User: The target is a DUF192 domain-containing protein from unclassified Alphaproteobacteria.

Target sequence: MRNKILWMSLVMVLVLCLQSQTTLAEDLTITNDAGNQISLDVEVADNSSSRARGLMFRRTMPETSGMLFIFPDMRQPSFWMKNTLIPLDMLFLDENGQVVDIHNMAMPQDLTTITSSQPAKAVLEINGGMAEKWGIGLKSKISSNSLAKSLE

Starting binder: NSIDDEEEAKKELEKKIEMLKEAIKILKNSGGDIDAIIELLKVFFDQQSDEFEIYPDKSDEIRKLYEKIENQ

Folding the sequences together gives this model.
């Protein structure tokens, strides 16, 4: 009796220790090339597991949603559309949130490597076509609490 | 999604699988109920389901472990 209660407690602790972190959406603001602001709700991917998974298996995403990938250092990240079911635009961002490169309309399931021409600290993925619709270019900048905190 | 992180993400899953195997070993050696071990495997698989779709060799490893335990 006591041994079974102890075993169930140990199993419950192990299960809790194996749980993945849940990520909540955070507010992110894009200031586009014309100086106009667009508000998004983004999930943040700030560890290897969340960055590798990204938006895999998502069948839809609200127009004003996205995912902000944050790397531990400046690098030229390599991205693909493995297991990704919706088209995406990818904004490559320096440590200040400045757009340094854009890849428009990455197509679902495309395993071709996409990389930035410049070092980046973060990548923002949004629905394909939204960068053009919202006038986002190389003069655009994003503001994110998580990106700012990553520099501390 | 990020290619650069795939190897480290897979290593993290491998570590979780090793922790699971060790827990199963402990449960078996201490007279643990086989139904509890099966339930642990099901919960583990559900919790890691997205990663198992990414890494099918690891999904196969857990499926084989489940079959081995179920046939005992």
């Amino acid at each position: 009796m006591r041994n079974k209660i102890l075993w169930m407690s140990l199993v419950m602790v192990l299960v809790l220790c194996l749980q993945s972190q849940t990520t909540l959406a955070e507010d992110l603001t894009i200031t586009n090339d014309a100086g106009n602001q667009i508000s998004l709700d983004v999930e943040v991917a700030d560890n290897s597991s969340s960055r590798a998974r990204g938006l895999m298996f998502r069948r839809t995403m609200p127009e004003t949603s996205g995912m902000l990938f944050i790397f531990p250092d400046m690098r030229q990240p390599s991205f693909w559309m493995k297991n990704t079911l919706i088209p995406l635009d990818m904004l490559f961002l320096d440590e200040n949130g400045q757009v340094v490169d854009i890849h428009n309309m990455a197509m679902p399931q495309d395993l071709t490597t996409i990389t930035s021409s410049q070092p980046a600290k973060a990548v923002l993925e949004i629905n394909g076509g939204m960068a053009e619709k919202w006038g986002i270019g190389l003069k655009s900048k994003i503001s994110s609490n998580s990106l700012a905190k990553s520099l501390e | 999604n990020s290619i650069d992180d795939e190897e480290e993400a897979k290593k993290e899953l491998e570590k979780k699988i090793e922790m699971l195997k060790e827990a199963i070993k402990i449960l078996k050696n201490s007279g643990g109920d086989i139904d509890a071990i099966i339930e642990l495997l099901k919960v583990f698989f559900d919790q890691q389901s997205d990663e198992f779709e990414i890494y099918p060799d690891k999904s196969d490893e857990i499926r084989k472990l489940y079959e081995k335990i179920e046939n005992q």

Advisor: Every structure and outcome here reflects a computed picture of the interface rather than an experiment.

User: The first step is N1F/D5R/Q47S. N1 touches target M56 and hydrogen-bonds to W80, K82 and E125; D5 bonds to target S48 and R51; Q47 touches target Q19. What happens?

Advisor: This is predicted to destabilize the complex greatly, and no reliable pose emerges. Replacing D5's salt bridge with a positive charge facing target R51 is a plausible cause, though the edits aren't separated.

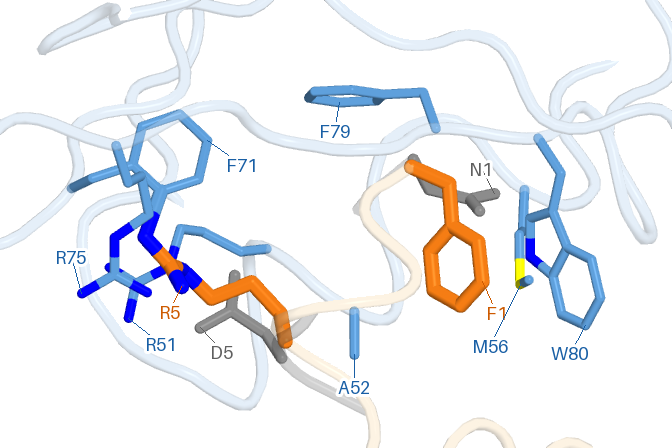
N1F and D5R near target R51, M56 and W80, with old side chains gray, new ones orange and target residues blue. These views use one predicted model apiece and draw its polar contacts as dashes; the discussion ignores those that don't recur across predictions.

User: What about N1P alone, giving up that same asparagine?

Advisor: Predicted binding is improved, and this becomes the parent sequence. P1 keeps the backbone hydrogen bond to target W80, loses the others, and nestles against R53, M56 and W80. Its compact, rigid ring probably suits those largely nonpolar surfaces.

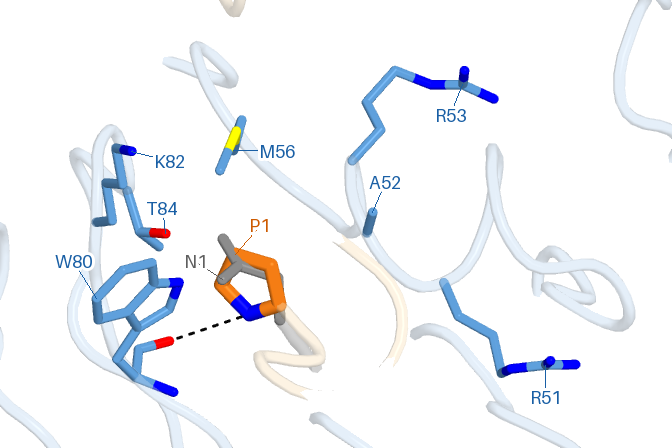
N1P beside target R53, M56 and W80.

User: And E12A/I26Y/L40I? E12 hydrogen-bonds to target S49, I26 grazes target L6, and L40 touches target L14.

Advisor: Predicted binding is essentially unchanged, so the parent stays. Y26 meets target W7 and I40 meets target M12. A12 gives up the S49 bond, which therefore seems dispensable.

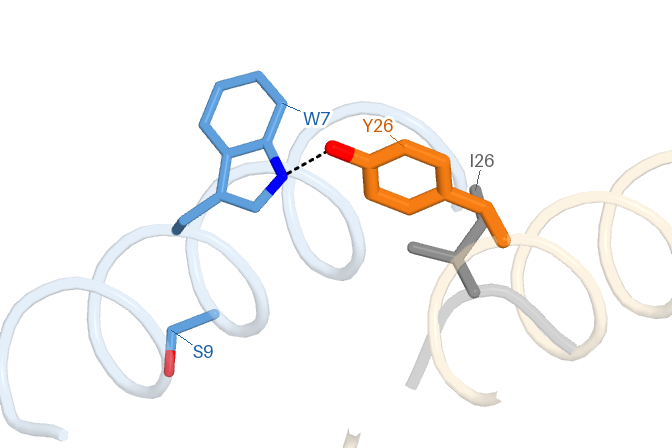
I26Y near target W7 and S9.

User: In E6D/A9R/F44W, E6 starts with a salt bridge to target K82, A9 brushes target S48, S49 and A52, and F44 has no lasting contact.

Advisor: The combination is computed to be highly unfavorable and is dropped. D6 touches target W80 but loses the bridge, R9 lies near target R53, and W44 finds no partner. Repulsion between the arginines may compound the lost bridge.

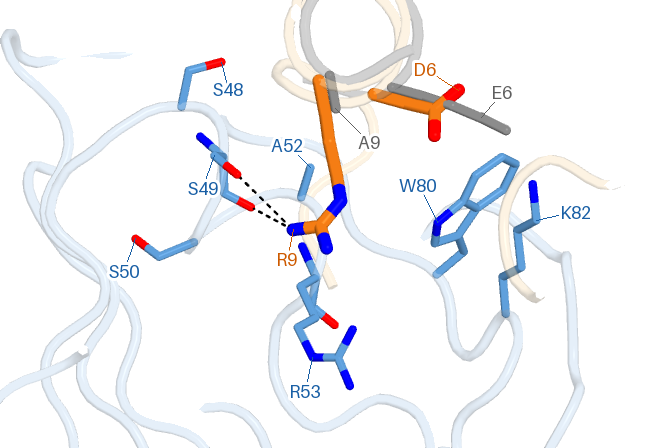
A9R and E6D near target S49, A52, R53, W80 and K82.

User: How does P1V/E6D/Q48M fare? P1 rests against target R53, M56 and W80, E6 pairs with target K82, and Q48 has no regular partner.

Advisor: Predicted binding is reduced, so the parent stands. V1 keeps its backbone bond to target W80 and adds one to E125, but no longer packs against W80. D6 loses the bridge, and M48 only skims target L18. Either loss could matter.

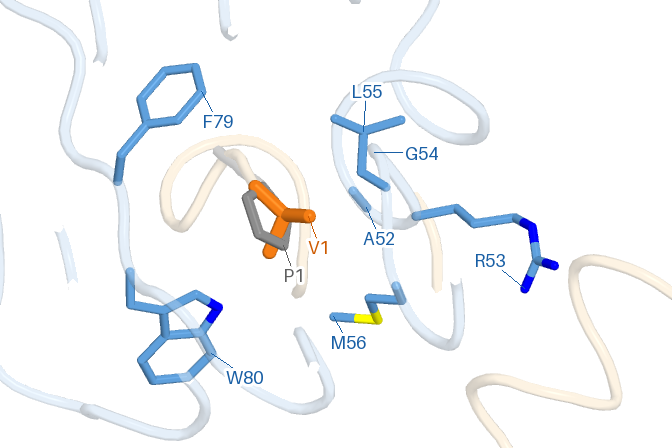
P1V among target R53, G54, M56 and W80.

User: Take I3R/E12S/I54Y. I3 lies against target S78, F79, W80 and T113, E12 bonds to target S49, and I54 touches target R53 and M56.

Advisor: These edits are predicted to be harmful and aren't kept. R3 hydrogen-bonds to target T113 but leaves F79, S12 loses its bond, and Y54 retains only target M56. The lost packing may outweigh the new bond.

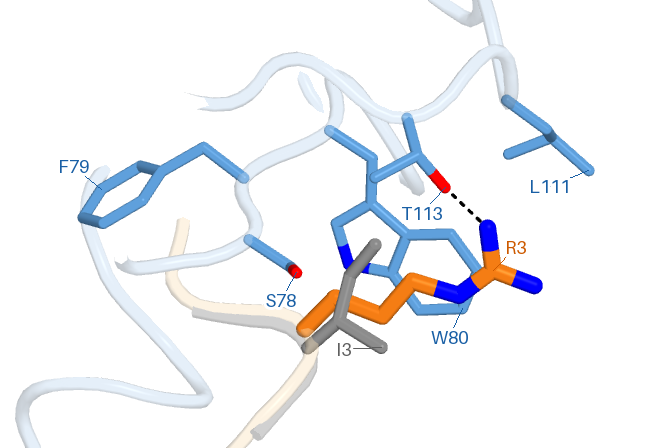
I3R beside target S78, F79, W80 and T113.

User: What does S30E do? S30 makes no consistent target contact.

Advisor: It is predicted to be harmless, without displacing the parent. E30 reaches target L6, whose hydrocarbon side chain offers a carboxylate little.

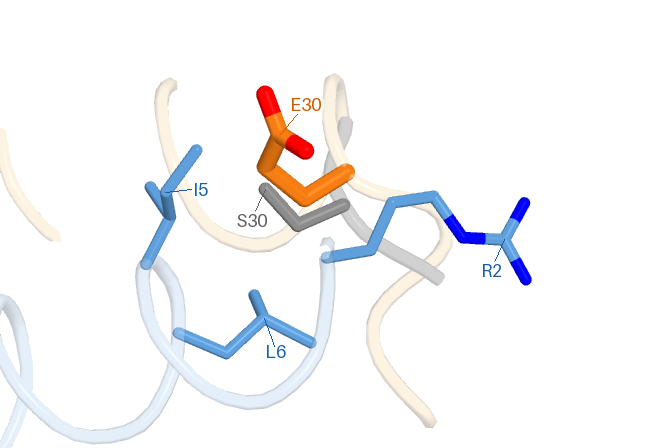
S30E near target R2, I5 and L6.

User: What about D4Q/E6D/E12D? D4 bonds to the backbone of target S78, E6 to target K82, and E12 to target S49.

Advisor: Predicted binding is sharply reduced, with no dependable pose, and the edits are discarded. Disturbing these polar links together may be too much, but no single culprit is identifiable.

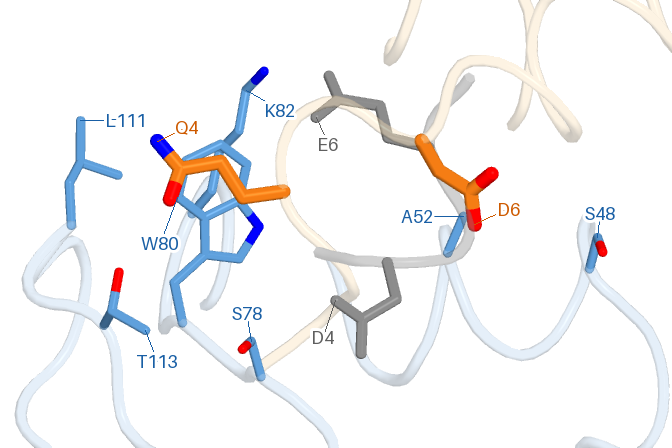
D4Q and E6D near target S78, W80 and K82, with the variant laid onto the earlier pose.

User: Consider A23T/L27I/Q47Y. A23 and L27 lack stable contacts, while Q47 grazes target L18 and S20.

Advisor: The computed effect is neutral, and the parent remains. T23 meets target S9 and V13, I27 meets target L6, and Y47 lies against target C17, L18 and Q21, bonding to Q21 through its backbone. Extra contact with this mostly hydrophobic stretch apparently adds little.

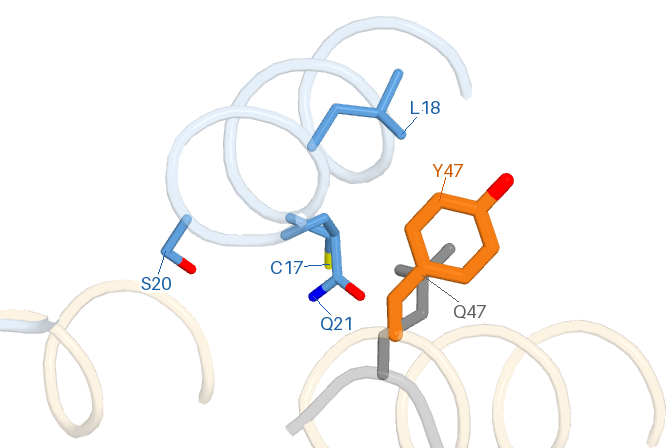
Q47Y beside target C17, L18, S20 and Q21.

User: And P1Y/E6W/A9Q? P1 sits against target R53, M56 and W80, E6 bridges to target K82, and A9 brushes target S48, S49 and A52.

Advisor: This is predicted to destabilize the complex and is set aside. Y1 spreads to target A52, F69 and K82, W6 leans on target W80, and Q9 bonds to target S48. However, the bridge disappears, as do the bonds from binder D4 and E12. The large rings may nudge the helix out of position.

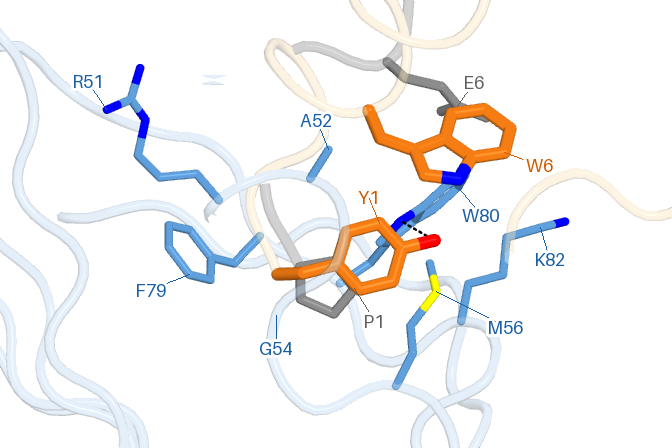
P1Y and E6W near target A52, M56, W80 and K82.

User: How about L27V/Q47Y/D50E? L27 has no fixed partner, Q47 skims target L18 and S20, and D50 touches target R53.

Advisor: Predicted binding is about the same, so nothing carries forward. V27 meets target L6, Y47 meets target C17 and L18, and E50 forms a salt bridge with target R53. The contacts don't explain why these additions bring no gain.

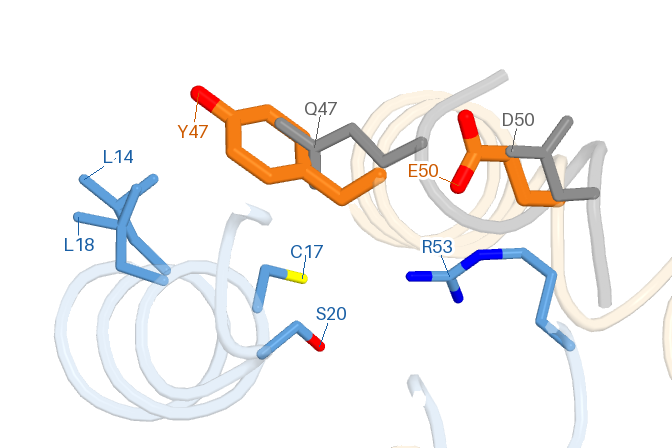
Q47Y and D50E near target C17, L18 and R53.

User: Then there is E6M/E51M/I54V. E6 and E51 form salt bridges with target K82 and R53, respectively, and I54 touches target R53 and M56.

Advisor: The set is computed to be favorable and becomes the parent sequence. M6 lies against target A52 and W80, M51 touches target S49, and V54 keeps isoleucine's partners. Binder D50 takes over the bridge to target R53. So the K82 bridge is replaceable: flexible methionine may fit beside W80 better than short, charged aspartate or bulky tryptophan, though no edit is isolated.

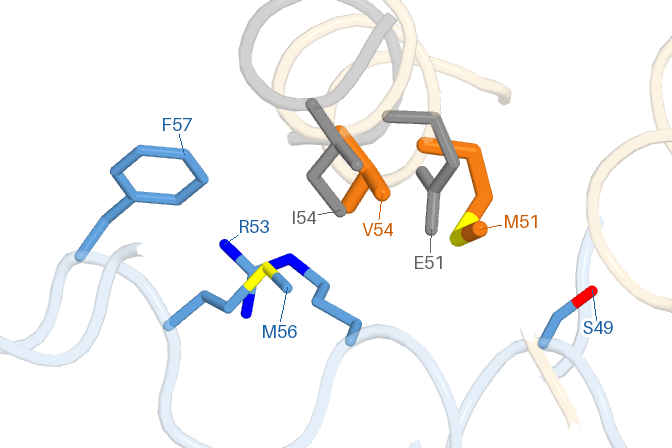
I54V and E51M near target S49, R53, M56 and F57.

User: What of I3K/E8K/E53D? I3 contacts target S78, F79, W80 and T113, E8 touches target S48, and E53 bridges to target R53 and touches F57.

Advisor: These are predicted to stabilize the complex, giving a new parent sequence. K3 hydrogen-bonds to target T113 while keeping the F79 contact that arginine lost. K8 and D53 preserve their predecessors' contacts, and binder D4 gains a bond to target S78. Lysine's slim chain may combine packing with a polar tip, but credit belongs to the group.

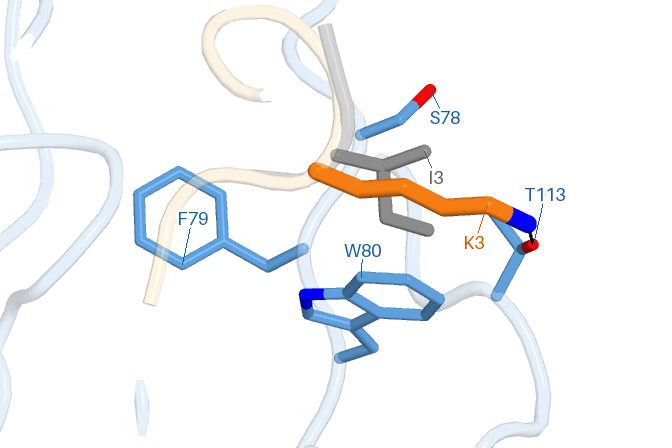
I3K beside target S78, F79, W80 and T113.

User: And M19A/L27F/S30N? M19 touches target C17 and L18, L27 touches target W7, and S30 grazes that tryptophan.

Advisor: Predicted binding is effectively unchanged, and the parent is retained. A19 loses contact, F27 meets target K4 and M8, and N30 meets target W7. This region again seems tolerant.

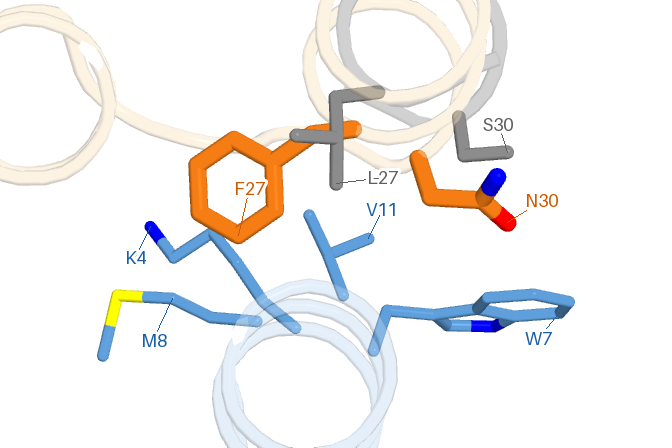
L27F and S30N near target K4, W7 and M8.

User: In S30G/L40Y/D53I, S30 and L40 start out brushing target W7 and V15, respectively, while D53 bridges to target R53 and touches F57.

Advisor: This is predicted to be very harmful and isn't adopted. The pose shifts, G30 and Y40 have no lasting contacts, and I53 lies against target R53, M56 and F57 without a bridge. Binder D4, E12 and D50 lose hydrogen bonds. Removing the negative charge may unseat the helix.

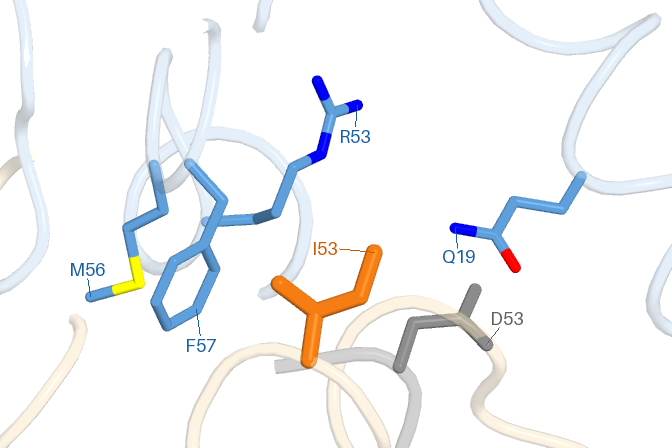
D53I near target R53, M56 and F57, with the old binder laid onto the new pose.

User: What about D5V/V43L/M51F? D5 bonds to target S48 and R51, V43 has no regular contact, and M51 touches target S49.

Advisor: A large destabilization is predicted, with no trustworthy pose, so the parent holds. Valine, like arginine earlier, cannot pair with target R51. That implicates D5, although other edits accompany it each time.

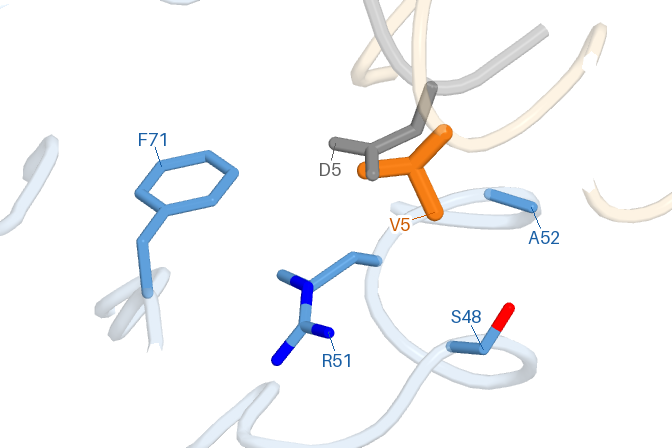
D5V near target S48, R51 and A52.

User: And P1V/K8R/G32A? P1 rests against target M56 and W80, K8 touches target S48, and G32 skims target W7.

Advisor: The change is computed to be unfavorable and is dropped. R8 keeps target S48, while A32 loses contact. V1 reaches target R53, G54, L55 and E125 but again gives up packing against W80, suggesting proline fits better.

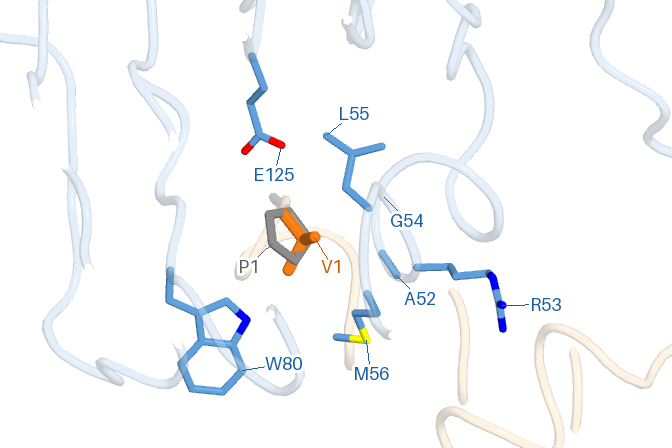
P1V among target R53, G54, L55, M56, W80 and E125.

User: Which design is best overall, and what does this target want?

Advisor: The best carries N1P, E6M/E51M/I54V and I3K/E8K/E53D. Its predicted binding is greatly improved over the start, with a confidently modelled interface.

Final binder: PSKDDMEKAKKELEKKIEMLKEAIKILKNSGGDIDAIIELLKVFFDQQSDMFDVYPDKSDEIRKLYEKIENQ

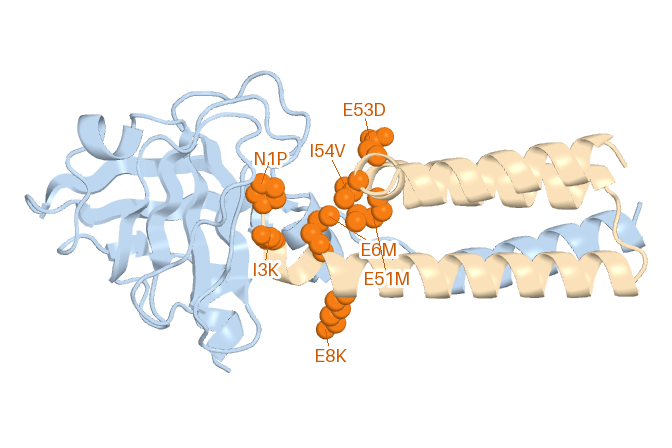
The final complex, target pale blue and binder pale orange, with side chains that differ from the start as orange spheres.

The predictions favor an interface carried by the binder's first six residues, with positions 1 to 3 making backbone bonds to target W80, R51 and S78. They favor proline at 1, the only helpful edit tested alone. Evidence from grouped edits supports lysine at 3 reaching target T113, aspartate at 4 for target S78, aspartate at 5 for target R51, and methionine at 6 against target W80.

On the second helix, they favor acidic residues at 50 and 53 around target R53, methionine at 51, and a small hydrophobic side chain at 54 against target M56. Contacts with the target's hydrophobic N-terminal stretch appear to matter less.

The predictions argue against valine or aromatic rings at 1, aspartate or tryptophan at 6, arginine at 9 near target R53, and removing the negative charge at 5 or 53.